Nanobody design against a helical surface of zebrafish airim

The surface this nanobody covers on zebrafish AFG2-interacting ribosome maturation factor (airim) is mostly helical, with loop residues at its margins. It mixes aromatic and aliphatic side chains with charged ones, so a binder has to accommodate both nonpolar and polar chemistry.

Target sequence: MPGSALLSLQQELRRGFEALKAAKDTFDGGHAECQELVSSLGNLAPQLKALKQVQISETPLSGFPCLQQRLHYKLSLAVDALLAKLAEKMAALQKVWDAFAQQVFTVVQLYEKNTDALDISVCVSRSAVCPSVSDMLEWLQDADRYYRLQLMQSRLLLQTLTPTDLTSMETAPNRWRSVRSARQEERIADALCQVSIFLETE

Starting nanobody sequence: QVQLQESGGGLVQAGGSLRLSCAASGRTFSRYFMGWYRQAPGKEREFVATISMGGVKYYADSVKGRFTISRDNAKNTVYLQMNSLKPEDTAVYYCAAGSTPNEYMEFYSSGSYDYWGQGTQVTVSS

In silico complex, binder last:
Amino acid sequence: MPGSALLSLQQELRRGFEALKAAKDTFDGGHAECQELVSSLGNLAPQLKALKQVQISETPLSGFPCLQQRLHYKLSLAVDALLAKLAEKMAALQKVWDAFAQQVFTVVQLYEKNTDALDISVCVSRSAVCPSVSDMLEWLQDADRYYRLQLMQSRLLLQTLTPTDLTSMETAPNRWRSVRSARQEERIADALCQVSIFLETE
Amino acid sequence: QVQLQESGGGLVQAGGSLRLSCAASGRTFSRYFMGWYRQAPGKEREFVATISMGGVKYYADSVKGRFTISRDNAKNTVYLQMNSLKPEDTAVYYCAAGSTPNEYMEFYSSGSYDYWGQGTQVTVSS
Repeated sequence: MPGSALLSLQQELRRGFEALKAAKDTFDGGHAECQELVSSLGNLAPQLKALKQVQISETPLSGFPCLQQRLHYKLSLAVDALLAKLAEKMAALQKVWDAFAQQVFTVVQLYEKNTDALDISVCVSRSAVCPSVSDMLEWLQDADRYYRLQLMQSRLLLQTLTPTDLTSMETAPNRWRSVRSARQEERIADALCQVSIFLETE
Repeated sequence: QVQLQESGGGLVQAGGSLRLSCAASGRTFSRYFMGWYRQAPGKEREFVATISMGGVKYYADSVKGRFTISRDNAKNTVYLQMNSLKPEDTAVYYCAAGSTPNEYMEFYSSGSYDYWGQGTQVTVSS
């Protein structure tokens, strides 16, 4: 009976880490693609500033103010298009993460359902080819938490971006980069490395 | 896809004010640039004002300084505040929404808008 519950849990842990492996590549790559779009927003901010300054600092001919207003509006539509594309990419990343989070939820539920059959000494046991159940559960939950926080912070950042607040657009590329933690992503990669033999032994 | 419904039209004395509202159905309202057009009997549809997704505004010369366009994305509504109304402002006013800027056509061209409301009559007397 303890061996049967352990085998079932180990199978769900394999599914969880295979999901993490696939989701990590897609999520990290998608967030990096968003960085390019955010950098494009950052490039538009100086153009909007320059356009406003020319309009203020020069004595206009009758046609020049109309051209500046038209250009200002056209630049604002370009900002709108980039923000819409960012929203689409964030929705796609949300779907990738939701699928992974469901796998983590499933593994944790299976563990909790079988706590009476699983002794703590079994859960903390490890071997040369298999990390402990306790470690693997912790690593999946830590990865889930990291991507949940990253996604939330990214969405909050995007909600602050508007063509009427040029400072928010100028600082956005640095703020977007700072949402990612190289340290936490390395810890996730290390966990995937540590389970690699476990995943291969089916 | 969005459906637009104007309201707030009516009869008003010259020099008076009206506020038009345009309610949009659909969950993607914030992804449209919105505009107001008007059409007097026997005339072609005329651009009045437009507002981008982020709130940047542009006006026809004939209404600049008198009309104000605004939007409330939480209520899926765009507004046109019309002050200092003149008899030549008499027209059916239409709300319009566009999703993709068209570099081939100017953004104030009626062809740049994909969705149109039914219109609301504004009549300015004497």

Residues are numbered sequentially along each chain, without an antibody numbering scheme, and all edits are in the binder. The structures and outcomes described are computed predictions, not measurements, and real binding may differ.

In the starting design, binder T50, S52, V56 and Y58 in CDR2 and F107 in CDR3 gather around target Y73. Binder F33 and P101 rest on target L77, while the backbone of binder M53 and G54 hydrogen-bonds to target D80. Salt bridges join binder R31 to target E88 and binder E106 to target R70. This design is the first lead.

1. The first mutant changes F to L at position 33 in CDR1 and M to L at position 105 in CDR3. The prediction flags little or no change in affinity. Where F33 lies against target L77, the smaller leucine only grazes it and target Y73, and neither side chain at 105 makes a lasting contact. Binder S52 gains a hydrogen bond to target D80 as binder M53 loses one, so small shifts may offset each other. The starting design remains the current lead.

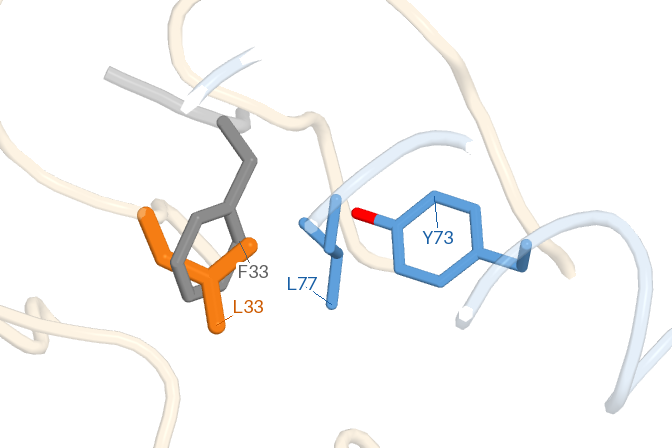
F to L at binder position 33 beside target Y73 and L77, with the old side chain gray, the new one orange and target residues blue. Dashes in these pictures mark polar contacts in a single prediction; only those that persist from model to model count as bonds in the text.

2. This mutant changes G to S at position 54 in CDR2 and M to F at position 105. All told, it is predicted to bind more strongly than the current lead. Glycine offers target D80 only its backbone, whereas serine hydrogen-bonds to D80 through its side chain and also sits against target P163. Binder F105 has no stable contact here, which suggests that the serine contributes, although the edits are not tested separately. Both are carried forward.

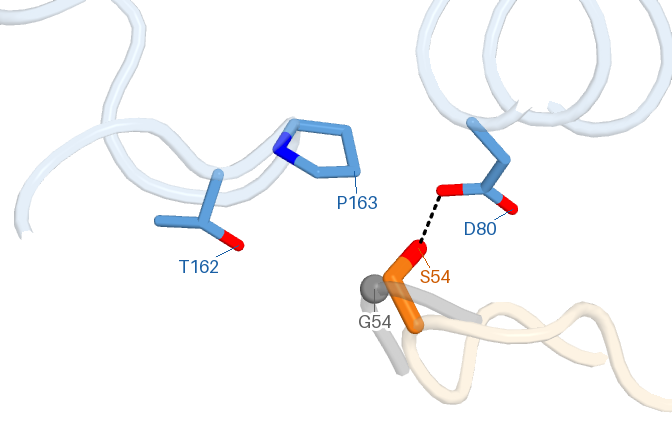
G to S at binder position 54, with target D80, T162 and P163.

3. Next come S to L at position 54 and F back to M at position 105. Assessed by prediction, this binder falls far short of the current lead. It cannot be placed reliably on the target, so its new contacts are unknown. The starting design docks with M105, making leucine the likelier cause: it lacks the hydroxyl that bonds to target D80 and may crowd the space near target P163. Neither edit is kept.

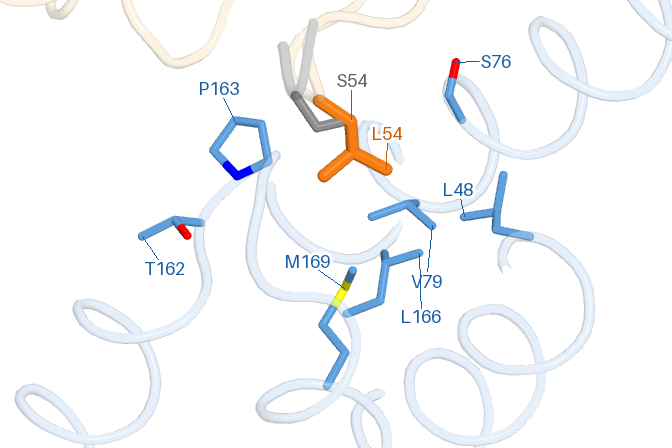
S to L at binder position 54, with the old binder overlaid on the new pose near target residues including S76, V79 and P163.

4. The edits are K to T at position 57 in CDR2 and N to E at position 102 in CDR3. In essence, they nudge predicted binding slightly upward. Threonine, like lysine, only brushes target Y73, and position 102 has no regular partner before or after. Local contacts therefore do not explain the gain, though binder F105 now settles onto target L77, possibly through a shift of the loop. This mutant becomes the current lead.

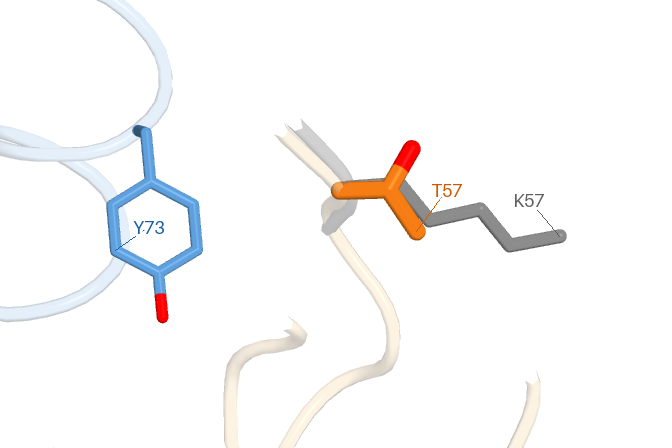
K to T at binder position 57, with target Y73.

5. Here S changes to G at position 52 in CDR2, and T returns to K at position 57. The model says the pair greatly weakens the interface, leaving no dependable binding arrangement. In the current lead, binder S52 sits against target Y73. Glycine removes that side chain and may loosen the loop, a more plausible cause than K57, which earlier leads tolerate. Both edits are dropped.

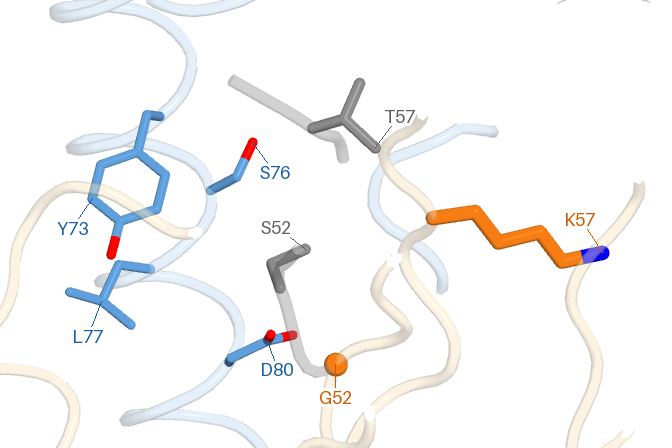
S to G at binder position 52 and T to K at 57, with target Y73, S76, L77 and D80.

6. The binder is modified through M to Y at position 53 and T to F at position 57, both in CDR2, and its predicted affinity holds about steady. Tyrosine keeps methionine's packing and backbone hydrogen bond with target D80, while position 57 still only skims target Y73. Binder R31 trades its salt bridge for packing on target D80 and L83, and binder S52 and Y58 lose their packing on target Y73. Gains and losses appear to balance, and the current lead stands.

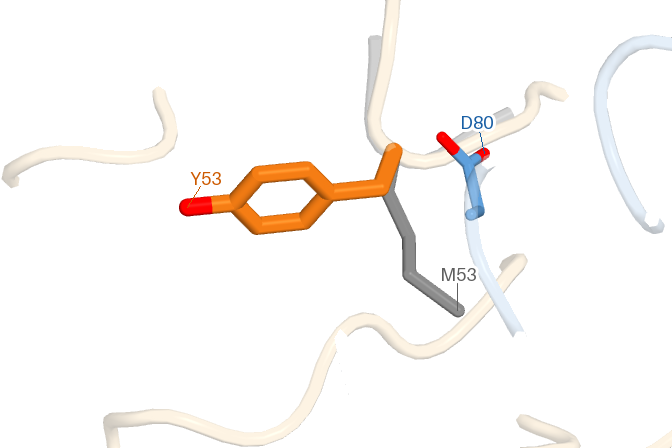
M to Y at binder position 53, with target D80.

7. A single edit, E to L at position 102, is flagged for a predicted loss of affinity. The glutamate has no consistent contact in the current lead, whereas leucine reaches a nonpolar patch of target A78, A81 and L82. Nearby, binder P101 leaves target L77 as binder T100 and S52 move onto it. The rearrangement or the lost charge may outweigh the new packing, but the contacts do not settle this. Added hydrophobic contact need not improve a design, and E102 stays.

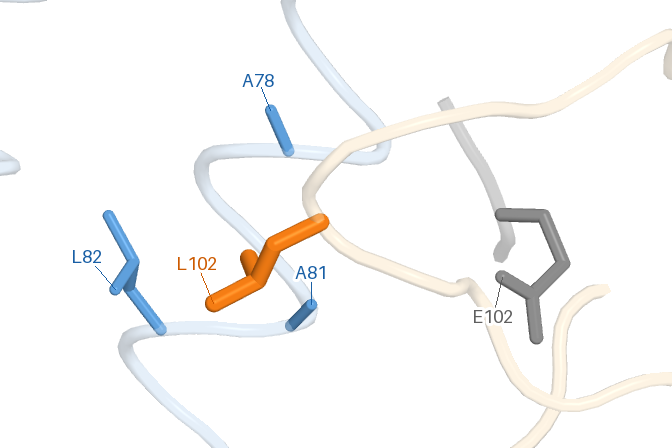
E to L at binder position 102, with the old binder overlaid on the new pose near target A78, A81 and L82.

8. This mutant combines M to Y at position 53 with F to L at position 107 in CDR3. Overall, it is expected to bind far more weakly than the current lead, and no trustworthy complex emerges. Binder Y53 is tolerated in mutant 6, so suspicion falls on 107. There, phenylalanine lies against target R70, Y73 and K74, where a flat ring suits the tyrosine and the long carbon stems of the basic residues. Leucine probably cannot cover the same surface. Neither edit is kept.

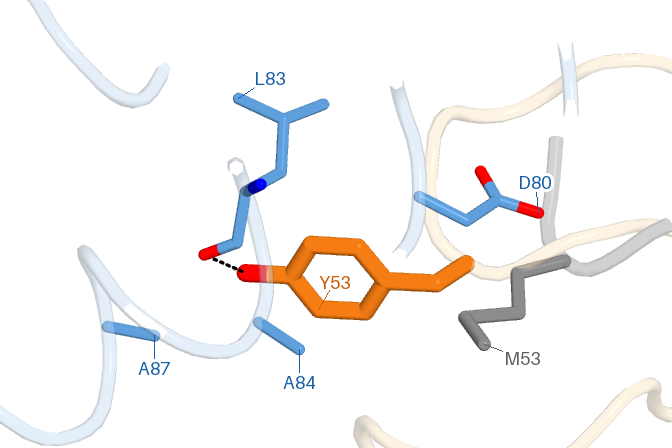
M to Y at binder position 53, with target D80, L83, A84 and A87.

9. The edits are Y to E at position 58 in CDR2 and E to W at position 106 in CDR3. As modelled, the binder underperforms the current lead by a wide margin and finds no convincing position. The edits remove a ring that rests on target Q69, R70 and Y73, along with a carboxylate that pairs with target K74 in the current lead. Either loss could be responsible, and both edits are discarded.

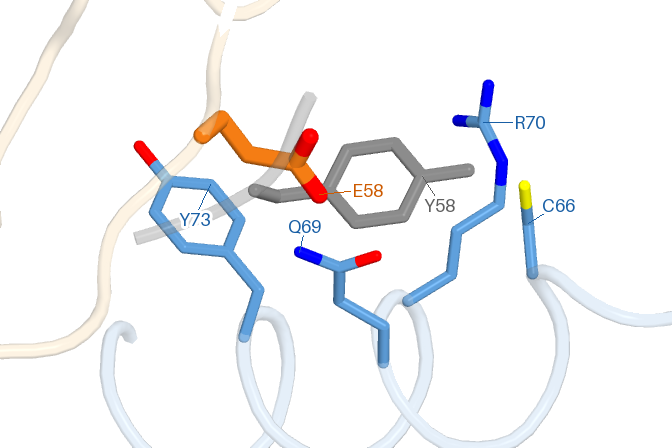
Y to E at binder position 58, with target C66, Q69, R70 and Y73.

10. Now F changes to Y at position 33 and M to W at position 53. Put simply, the pair pushes predicted binding upward. Binder Y33 retains the contact with target L77, and binder W53 retains the packing and backbone hydrogen bond at target D80. Binder R31 gives up its salt bridge to lie along target D80, L83 and A84, while binder P101 leaves target L77. The larger aromatics may fit the helix more fully, though neither can be credited alone. This mutant becomes the current lead.

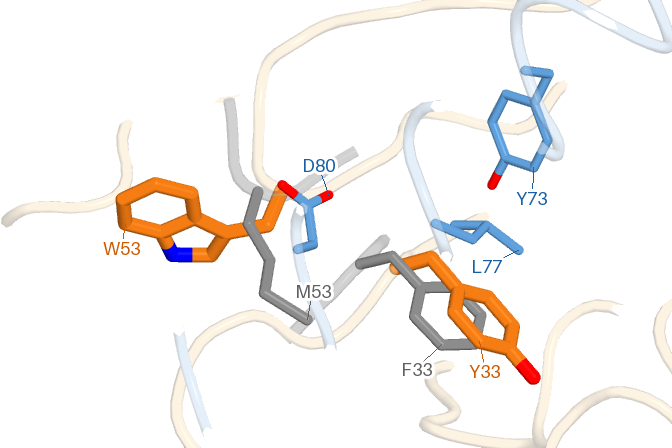
F to Y at binder position 33 and M to W at 53, with target Y73, L77 and D80.

11. This mutant returns Y to F at position 33 and changes F to Y at position 107. According to the model, the interface is severely weakened, and the binder's placement becomes uncertain. Earlier leads dock with F33, which points toward the added hydroxyl at 107. It may clash or be buried without a partner among target R70, Y73 and K74. The current lead is unchanged.

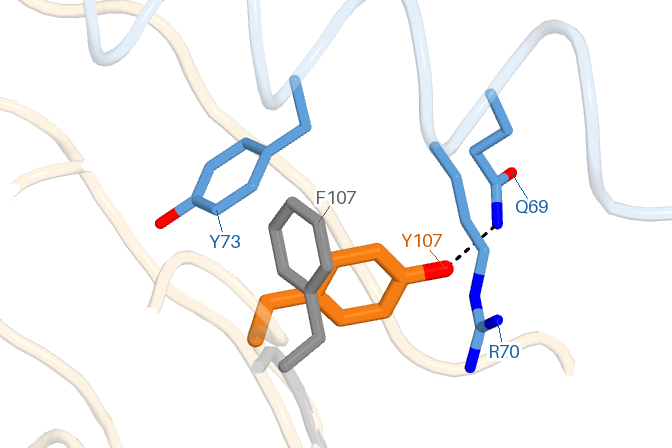
F to Y at binder position 107, with the old binder overlaid on the new pose near target Q69, R70 and Y73.

12. With W to H at position 53 and E to W at position 102, the binder's predicted affinity falls sharply. In the current lead, W53 lies on target D80 and E102 now touches target A78, but the mutant's pose is too uncertain for comparison. Histidine is more polar than the M, Y and W tolerated at 53, and tryptophan may be too bulky at 102. The effects cannot be separated, and neither edit is kept.

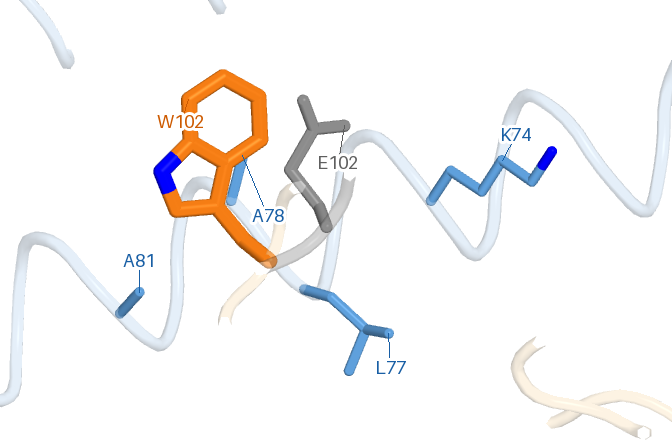
E to W at binder position 102, with target K74, L77, A78 and A81.

13. The edits are Y to F at position 33 and T to S at position 50 in CDR2. The prediction flags a large affinity loss, with no reliable docking. Binder T50 both hydrogen-bonds to target Y73 and presses against it. Serine keeps the hydroxyl but lacks the methyl group, which may supply packing and orient the bond. The reversion at 33, beside target L77, could add to the loss. The current lead stays.

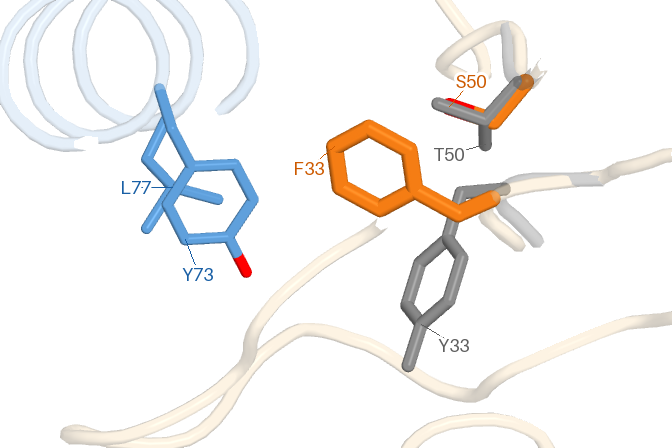
Y to F at binder position 33 and T to S at 50, with the old binder overlaid on the new pose near target Y73 and L77.

14. This mutant changes I to V at position 51 in CDR2 and F to W at position 107. On balance, it is predicted to bind more weakly than the current lead. Position 51 hardly meets target Y73 either way, and tryptophan keeps phenylalanine's contacts with target R70, Y73 and K74. Despite some new contacts elsewhere, binder S54 loses its side-chain bond to target D80, and binder R31 and E102 leave target A84 and A78, respectively. The larger ring may shift the binder, although valine could also contribute. Neither edit is kept.

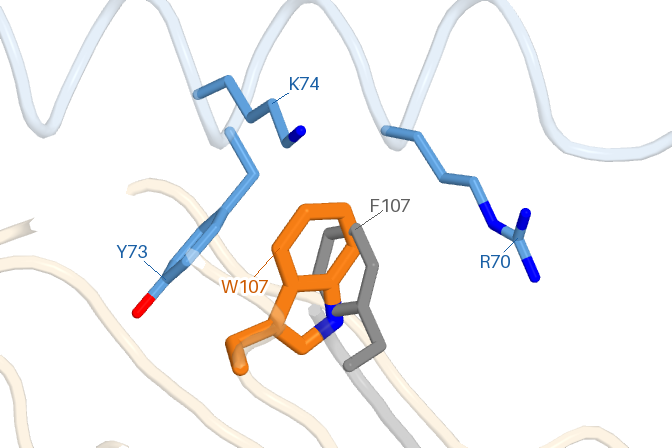
F to W at binder position 107, with target R70, Y73 and K74.

The best design overall is mutant 10, which differs from the start by Y33, W53, S54, T57, E102 and F105. Its predicted binding is far better than that of the starting design, and its interface is modelled with moderate confidence.

Final sequence: QVQLQESGGGLVQAGGSLRLSCAASGRTFSRYYMGWYRQAPGKEREFVATISWSGVTYYADSVKGRFTISRDNAKNTVYLQMNSLKPEDTAVYYCAAGSTPEEYFEFYSSGSYDYWGQGTQVTVSS

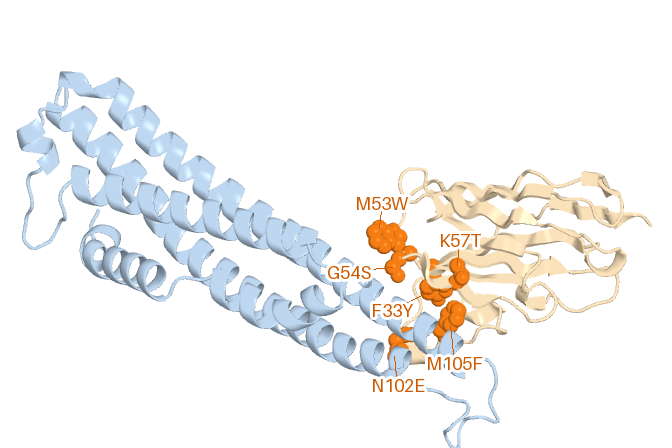
The final complex, with the target pale blue, the binder pale orange and side chains that differ from the start as orange spheres.

The predictions favor a binder that encloses target Y73, covers target L77 and hydrogen-bonds to target D80. Around Y73, that means binder T50, S52, V56 and F107, with the ring of binder Y58 alongside on target Q69 and R70. Aromatic side chains at binder 33 and 105 cover L77. At D80, the favored pairing is a large aromatic at binder 53 and a small hydrogen-bond donor at 54, while glutamate is preferred at binder 102 near target A78.

The predictions argue against large hydrophobic residues at binder 54 and 102, trimming 50 or 52, histidine at 53, replacing Y58 and E106 together, and exchanging F107 for a smaller, larger or more polar side chain. Apart from leucine at 102, these preferences are inferred from paired edits.